# Fitting a two-helix minibinder to a TraR/DksA regulator

A tyrosine on a loop stands out in this otherwise largely helical site on the TraR/DksA family transcriptional regulator of Vibrio ishigakensis. Facing it is a 63-residue minibinder made of two helices joined by a loop. All structures and changes in binding described here are computed predictions, not measurements.

Target sequence: MTMRAHPDAELMSTEVETISNSLLSLKEEIDAQNSVHLANAMKKYDCSLTDFADAASQSEQSYKSLILLNNNKEKLRLVERAIAKLKKGTYGVSELTGMPIPFERLKLVPWATTCIND

Starting binder: SDEERRERIRKLTASIEAKERLLAELERIARQGPSKSPRLRDIITLLQALIADDIADLAELRR

Folding the sequences together gives this model.
Amino acid sequence: MTMRAHPDAELMSTEVETISNSLLSLKEEIDAQNSVHLANAMKKYDCSLTDFADAASQSEQSYKSLILLNNNKEKLRLVERAIAKLKKGTYGVSELTGMPIPFERLKLVPWATTCIND
Amino acid sequence: SDEERRERIRKLTASIEAKERLLAELERIARQGPSKSPRLRDIITLLQALIADDIADLAELRR
């Protein structure tokens, strides 16, 4: 699959390659993190017959794990959308204005959909 | 690609099934003692939302 920027974007092919590698690496990292968060949330409530405080602590830990999973789901959506734009050749322009998003912004936030001043 | 799409469908289906198993277990616990786990209702609500999102994503992949 060839990764391409939008024709109106101001990105060199080496910059597109850098961004693509960052997005693919980030996707793999998020997928791995989500597997861990789900496994942690799935740890069975080991309801000790002797300790209500342990049940409460496990419930809080499961909730925190699901919150982390939920937060990563939004980030994963943004990353996957950016990868889809690269596959379609629409990456690198603001969704609000159509203007080029600077490489220095995309280097740091490769899933950005707008310029900072938008 | 069709291979990439099929793999994504397989992974998403497995994720939904895992989350549904967790949801069923949490609902069973809720019936036994709702006061034992102060976050249990919040967990169930959040998990239901995550499953709904995955189901919507799966539907989009199968369009």
């Amino acid at each position: 699959m060839t990764m391409r920027a939008h024709p109106d974007a101001e990105l060199m092919s080496t910059e597109v390659e850098t961004i693509s590698n960052s997005l693919l690496s980030l996707k793999e990292e998020i997928d791995a993190q989500n597997s861990v968060h789900l496994a942690n949330a799935m740890k069975k409530y080991d309801c000790s017959l002797t300790d209500f405080a342990d049940a409460a602590s496990q419930s809080e830990q499961s909730y925190k794990s699901l919150i982390l999973l939920n937060n990563n789901k939004e980030k994963l959506r943004l990353v996957e959308r950016a990868i889809a734009k690269l596959k379609k050749g629409t990456y690198g322009v603001s969704e609000l204005t159509g203007m080029p998003i600077p490489f220095e912004r995309l280097k740091l936030v490769p899933w950005a959909t707008t310029c900072i001043n938008d | 690609s069709d291979e990439e799409r099929r793999e994504r469908i397989r992974k998403l289906t497995a994720s939904i099934e895992a989350k549904e198993r967790l949801l069923a277990e949490l609902e069973r616990i809720a019936r036994q003692g709702p006061s034992k786990s102060p976050r249990l209702r919040d967990i169930i609500t959040l998990l239901q939302a995550l499953i709904a999102d995955d189901i919507a994503d799966l539907a989009e992949l199968r369009r």

The binder's first helix lays L26 and I29 against that tyrosine, target Y45, and L22 against target A41 and M42. Its second helix brings R39, D42 and I43 around target Y63, continues through L46 and L50, and then presents acidic side chains to target K73 and R77. Each design is built on the best one so far, the template, and compared with it.

## The helical faces and the connecting loop

D42->I, in the binder's second helix, is predicted to impair binding. The aspartate rests against target Y63, and with isoleucine the binder cannot be placed with confidence. A hydrophobic side chain might seem a natural partner for a ring, but this position may depend on the aspartate's charge.

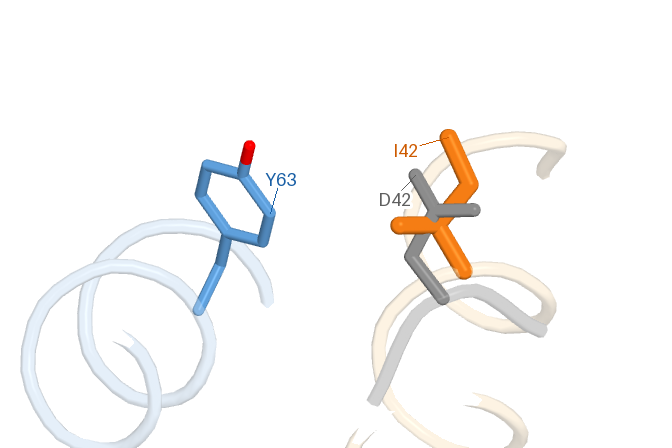
Binder D42->I beside target Y63, with the old side chain in gray, the new one in orange and the target in blue. Here and below, any dashes link polar atoms that lie close in one sampled model; a bond that most other predictions lack is treated as absent in the text.

The binder changes K36->Y and L46->V together come out behind in the prediction. In the template, loop residue K36 lies against target F52, while L46 fits among target L66, I67 and N70. The variant has no reliable docking arrangement. Valine is shorter than leucine and less suited to a helix, but its effect cannot be separated from the tyrosine's.

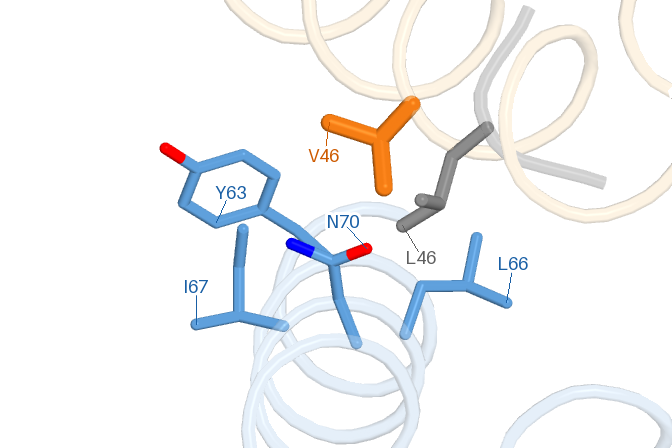
Binder L46->V with target Y63, L66, I67 and N70.

With L22->N in its first helix, the design is expected to be a weaker binder. Leucine covers target A41 and M42, and without it the binder's position becomes uncertain. Asparagine, short and polar, probably offers this patch too little nonpolar surface.

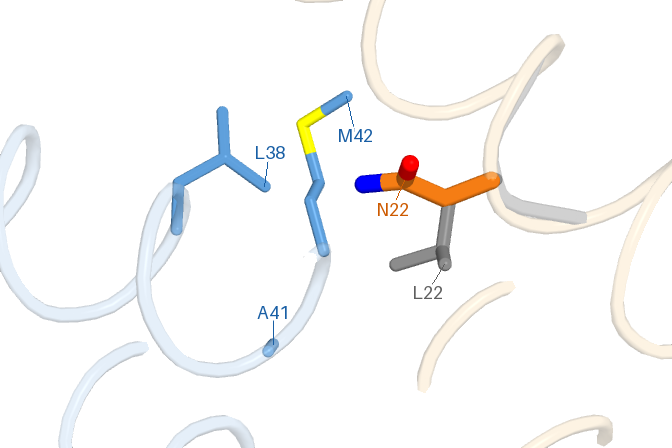
Binder L22->N, laid onto the earlier design's pose, with target L38, A41 and M42.

S35->N, in the binder's loop, leaves predicted binding about where it was. Either side chain only grazes target F52, so little seems to be at stake. Binder A18 picks up a contact with target L38, but the starting design remains the template.

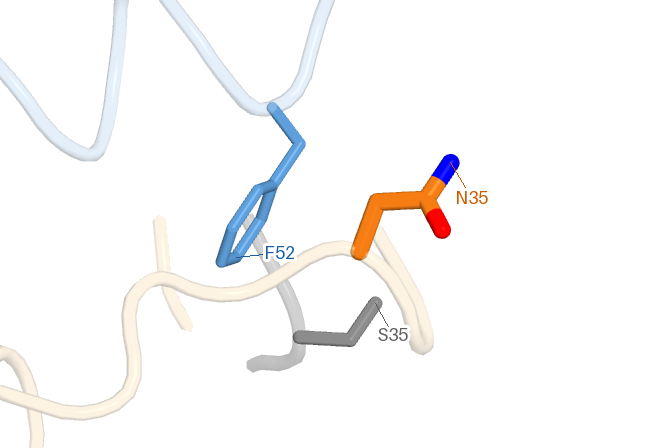
Binder S35->N near target F52.

Combining S37->T in the binder's loop with D54->N in its second helix is predicted to impair binding. S37 merely brushes target S59, whereas D54 forms a salt bridge with target K73. Removing that charge is the more obvious suspect, although the changes come together and the modelled complex is too uncertain to settle the matter.

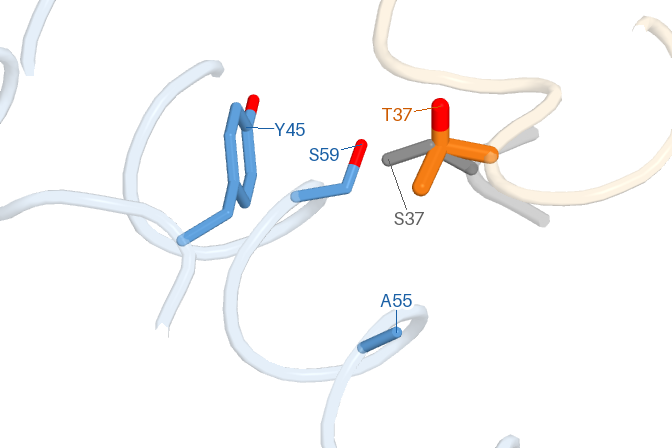
Binder S37->T, superimposed on the earlier design's pose, with target Y45, A55 and S59.

L22->F in the binder is predicted to improve binding greatly. Phenylalanine keeps the leucine's contacts with target A41 and M42 and also reaches Y45. The larger ring plausibly fills the space between the target's helix and its loop tyrosine, making the packing more continuous. Elsewhere, binder I43 now meets Y45 too, and binder D57 gains a salt bridge with target R77. This design becomes the template.

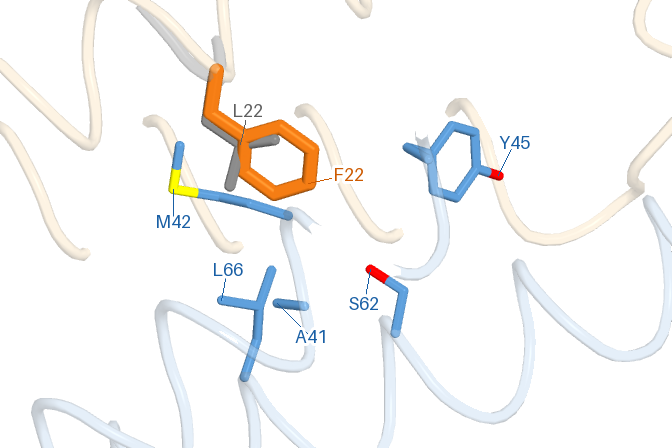
Binder L22->F among target A41, M42, Y45, S62 and L66.

## Around the target's Y45 and Y63

The binder change D42->Q comes out behind in the prediction. Glutamine still lies against target Y63, but binder I43 loses target Y45 and binder D57 loses its salt bridge with target K73. Touching Y63 is apparently not enough. As with isoleucine, the missing negative charge could be the cause.

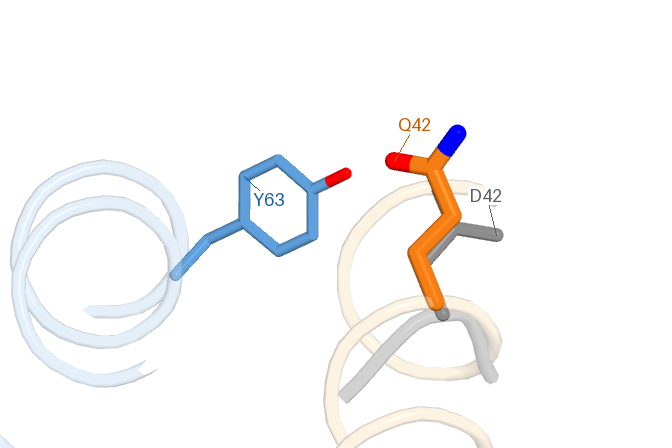
Binder D42->Q beside target Y63.

A design carrying K19->A and K36->V is expected to be a much weaker binder. Both binder lysines serve as packing residues, K19 against target L38 and L69 and K36 against target F52, and neither replacement holds a steady contact. Binder A18 and I29 gain contacts with target M42 and C47, respectively, but binder I43 leaves target Y45, and binder D53 and D57 lose interactions with target K73. Lysine has a long hydrocarbon stem, and the loss of that reach at one or both positions probably matters.

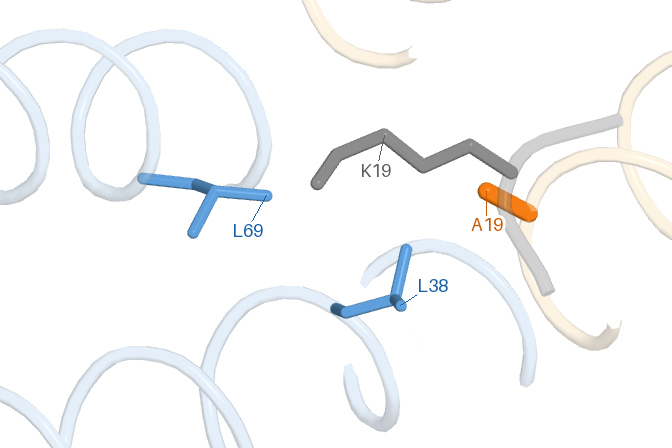
Binder K19->A with target L38 and L69.

Making I43->Y and D53->Y in the binder's second helix puts the design far behind in the prediction. I43 nestles among target Y45, S59 and Y63, while D53 pairs with target K73 and R77. No dependable complex emerges with the tyrosines. One may crowd a snug space and the other removes a complementary charge, so either could be responsible.

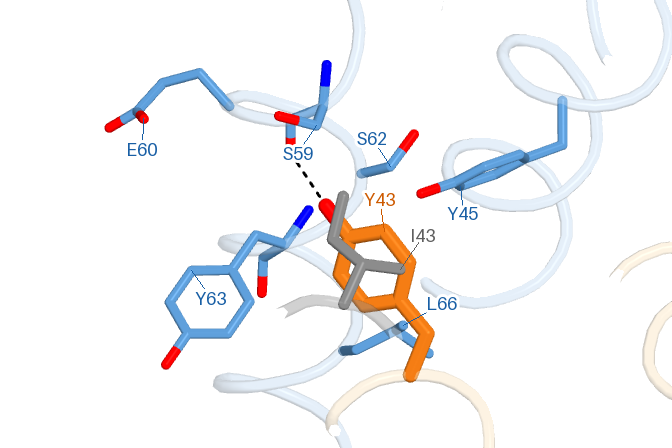
Binder I43->Y among target Y45, S59, E60, S62, Y63 and L66.

L40->P, near the start of the binder's second helix, is predicted to impair binding severely. The leucine leans on target Y45, whereas proline makes no lasting contact, and neighbouring binder R39 loses its packing against target S59 and E60. Proline restricts the backbone and lacks an amide hydrogen, so it may distort this turn as well as remove a hydrophobic contact.

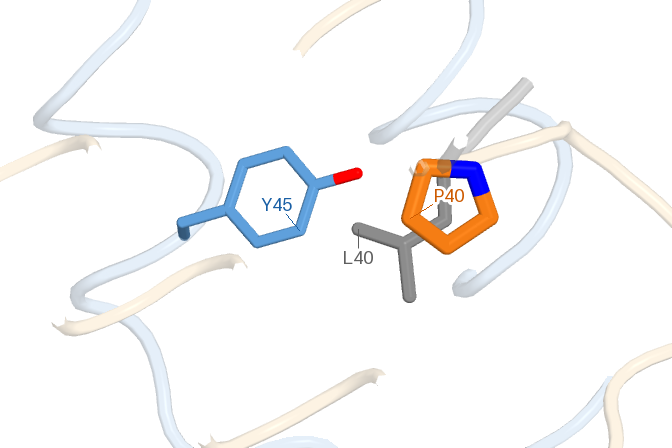
Binder L40->P beside target Y45.

Together, E4->Y and F22->R in the binder's first helix come out about level with the template in the prediction. Y4 trades a salt bridge with target K87 for packing against target K27, I83, A84 and K87. R22 gives up target A41 but still lies along M42 and Y45, and it hydrogen-bonds to the backbone of target K43. Binder R8 and S37 gain packing, while I43 and D57 each give up an interaction. Arginine's long side chain may partly stand in for the ring, or a gain at one position may mask a loss at the other. Neither change is kept.

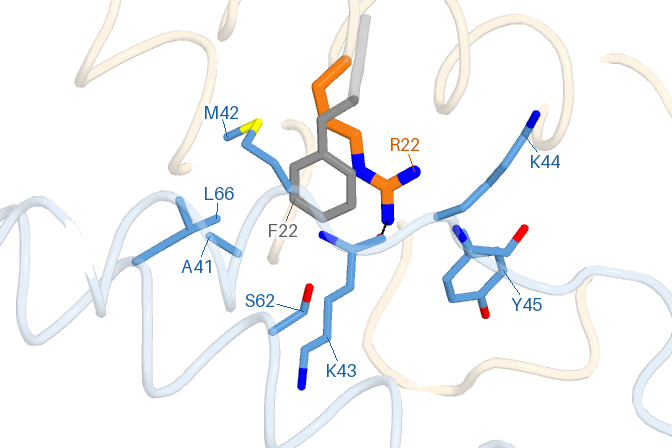
Binder F22->R with target A41, M42, K43 and Y45 among the surrounding residues.

With E25->D and D42->N, the design is expected to be a far weaker binder. Binder position 25 has no steady hold on the target before or after. N42 still touches target Y63, but binder R39 loses its packing against target S59 and Y63, and binder I43 parts from target Y45. A new contact between binder P34 and target F52 does not compensate. Asparagine is nearly aspartate's shape without the charge, which again hints at a role for that charge, though this pair alone cannot establish it.

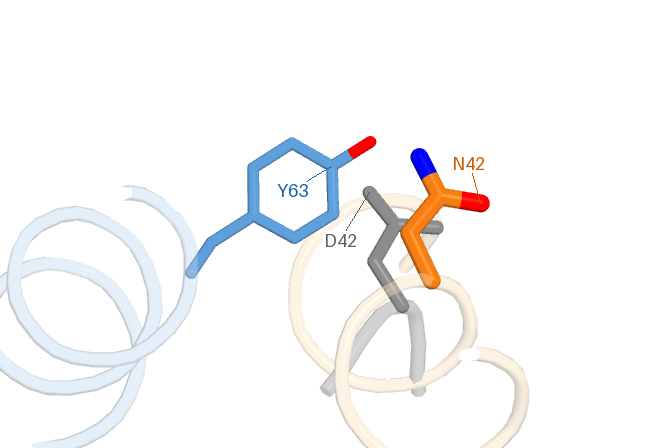
Binder D42->N beside target Y63.

## The binder's loop and its flanking helices

K36->F in the binder's loop is predicted to impair binding. The phenylalanine settles against target L49 and A55 instead of taking over the lysine's contact with F52. An aromatic residue placed near another need not stack on it, and the substitute contacts appear to be worth less than the lysine.

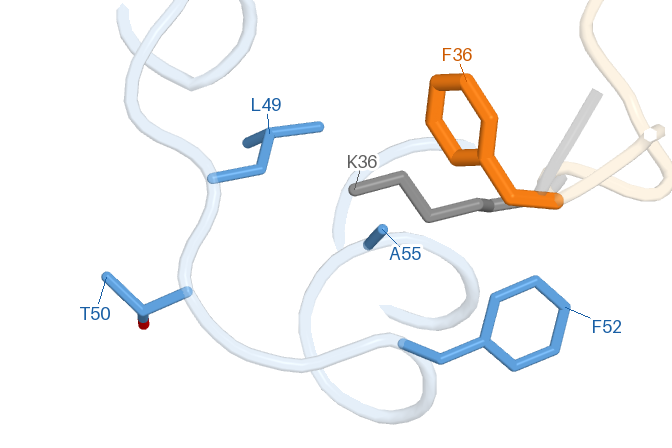
Binder K36->F with target L49, T50, F52 and A55.

The prediction puts the binder changes F22->E and I43->T far behind the template. Both original residues touch target Y45, with F22 also covering A41 and M42, and I43 covering S59 and Y63. The variant finds no convincing placement. A carboxylate facing a nonpolar patch and a smaller, more polar threonine could each undermine this packing, and their shares are unknown.

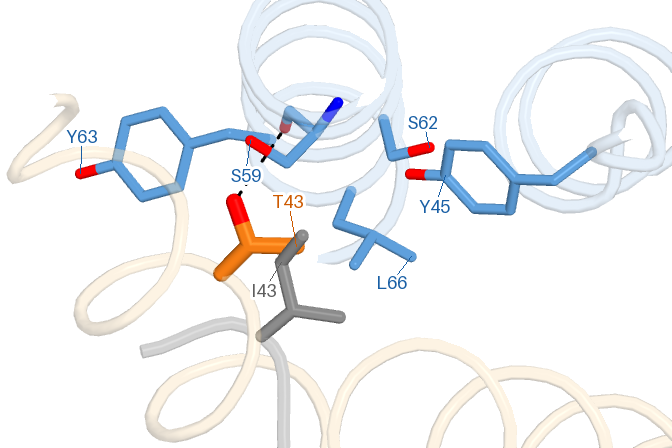
Binder I43->T among target Y45, S59, S62, Y63 and L66.

R39->H, at the start of the binder's second helix, is expected to give a weaker binder. Histidine retains the packing against target S59, E60 and Y63 and makes hydrogen bonds with S59 and E60, but the salt bridge to E60 is gone. Since histidine is mostly uncharged at neutral pH, the likely lesson is that these hydrogen bonds do not replace the charge pairing.

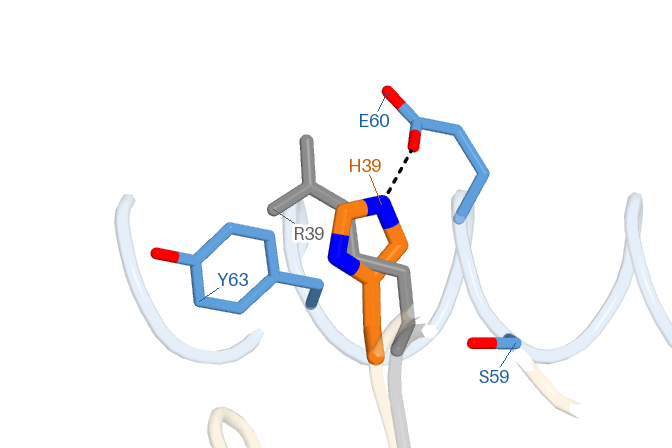
Binder R39->H with target S59, E60 and Y63.

The binder change K36->L comes out behind in the prediction. Leucine holds neither target F52 nor any other steady partner, and binder I43 loses target Y45. Tyrosine, valine, phenylalanine and leucine at position 36 all appear in designs predicted to be weaker, the latter two as single changes. Lysine's flexibility or charge may suit this loop better than hydrophobic bulk does.

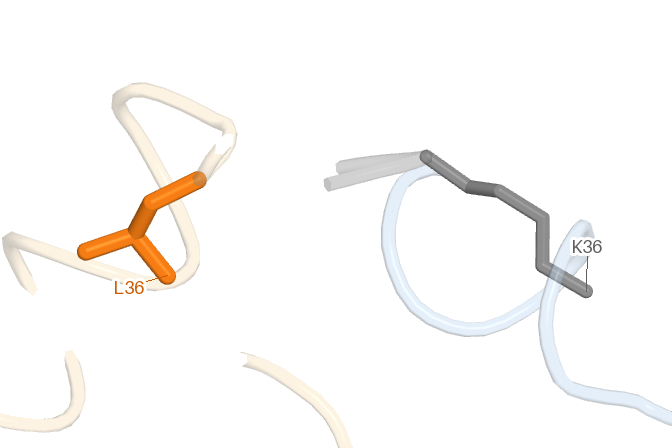
Binder K36->L, with the old binder laid onto the new pose and no target residue near enough to draw.

On its own, E25->D in the binder's first helix makes no appreciable difference to predicted binding, and it is not kept. Neither acid engages the target consistently. This suggests that D42->N caused most of the large loss in the earlier pair. The contact between binder I43 and target Y45 disappears here too, so its loss alone is a poor explanation for the setbacks in other designs.

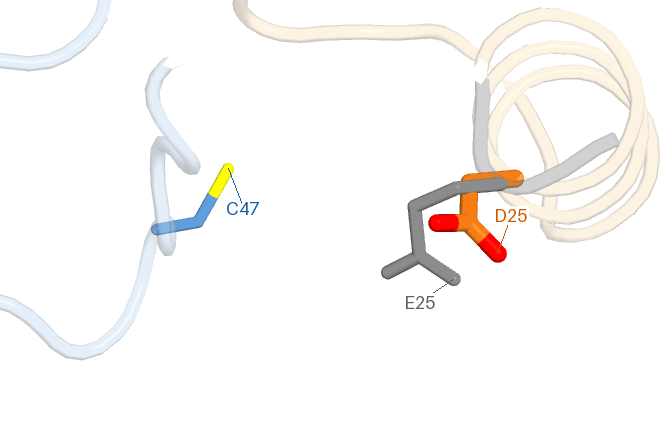
Binder E25->D near target C47.

## The edges of the interface

K19->M in the binder's first helix and A49->K in its second are together predicted to improve binding. Methionine keeps the contact with target L38 but not L69. Where A49 had no steady partner, lysine reaches out to hydrogen-bond with target N70 and form a salt bridge with target E74. Binder K11 also pairs with target D31, while target K73 loses its packing with binder D53 and its salt bridge with binder D57. The new polar contacts of K49 are an appealing explanation, but neither change is tested alone. Both pass into the template.

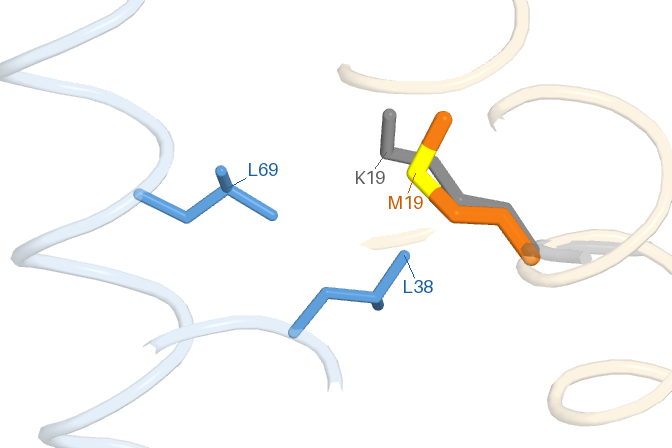
Binder K19->M with target L38 and L69.

S37->D in the binder's loop comes out roughly even in the prediction. In this template the serine already hydrogen-bonds to target S59. Aspartate keeps that partner and adds a hydrogen bond and packing with target Y45, but binder I29 loses its own contact with that ring. The gains and losses may simply cancel, and serine stays.

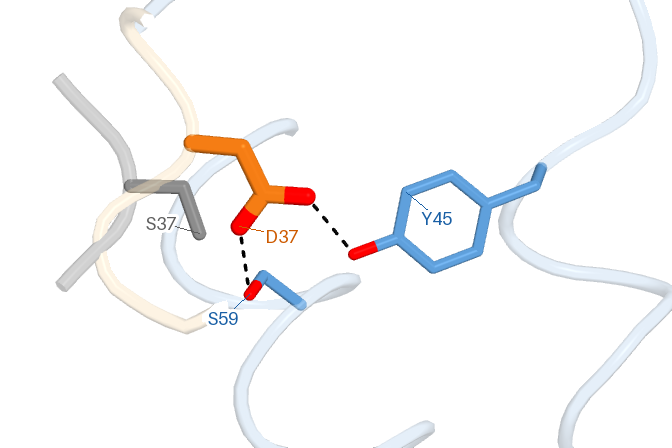
Binder S37->D with target Y45 and S59.

## The interface as a whole

The best design carries K19->M, L22->F and A49->K. It is expected to be a far stronger binder than the starting design, and its interface is predicted with confidence.

Final binder: SDEERRERIRKLTASIEAMERFLAELERIARQGPSKSPRLRDIITLLQKLIADDIADLAELRR

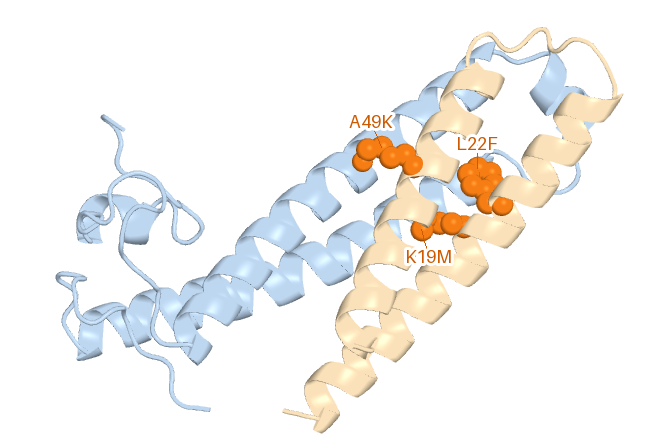
The whole final complex, with the target in pale blue, the binder in pale orange and the side chains changed by K19->M, L22->F and A49->K as orange spheres.

The predictions favor a hydrophobic centre built around target Y45 and Y63. The clearest preference is for phenylalanine at binder position 22, spanning target A41, M42 and Y45. Binder L26, I29 and I43 also gather around Y45, while binder L46 and L50 follow the target helix past L66 and N70. At binder position 19, a long side chain such as methionine reaches target L38.

Around this centre, the predictions favor complementary charges: binder R39 for target E60, K49 for E74, D54 for K73 and D57 for R77. Binder E4, R8 and K11 likewise pair with target K87, E80 and D31. Of these, only R39 is tested by a single change. Aspartate at binder position 42 and lysine at 36 are also preferred to every replacement tried, although their modelled contacts with the target do not fully explain why.

The predictions argue against short polar or acidic residues at binder position 22, proline at 40, uncharged residues at 42 and hydrophobic substitutes at 36. On the less direct evidence of paired changes, they also discourage shortening positions 19 or 46, replacing I43 with tyrosine or threonine, and removing the acids at 53 and 54.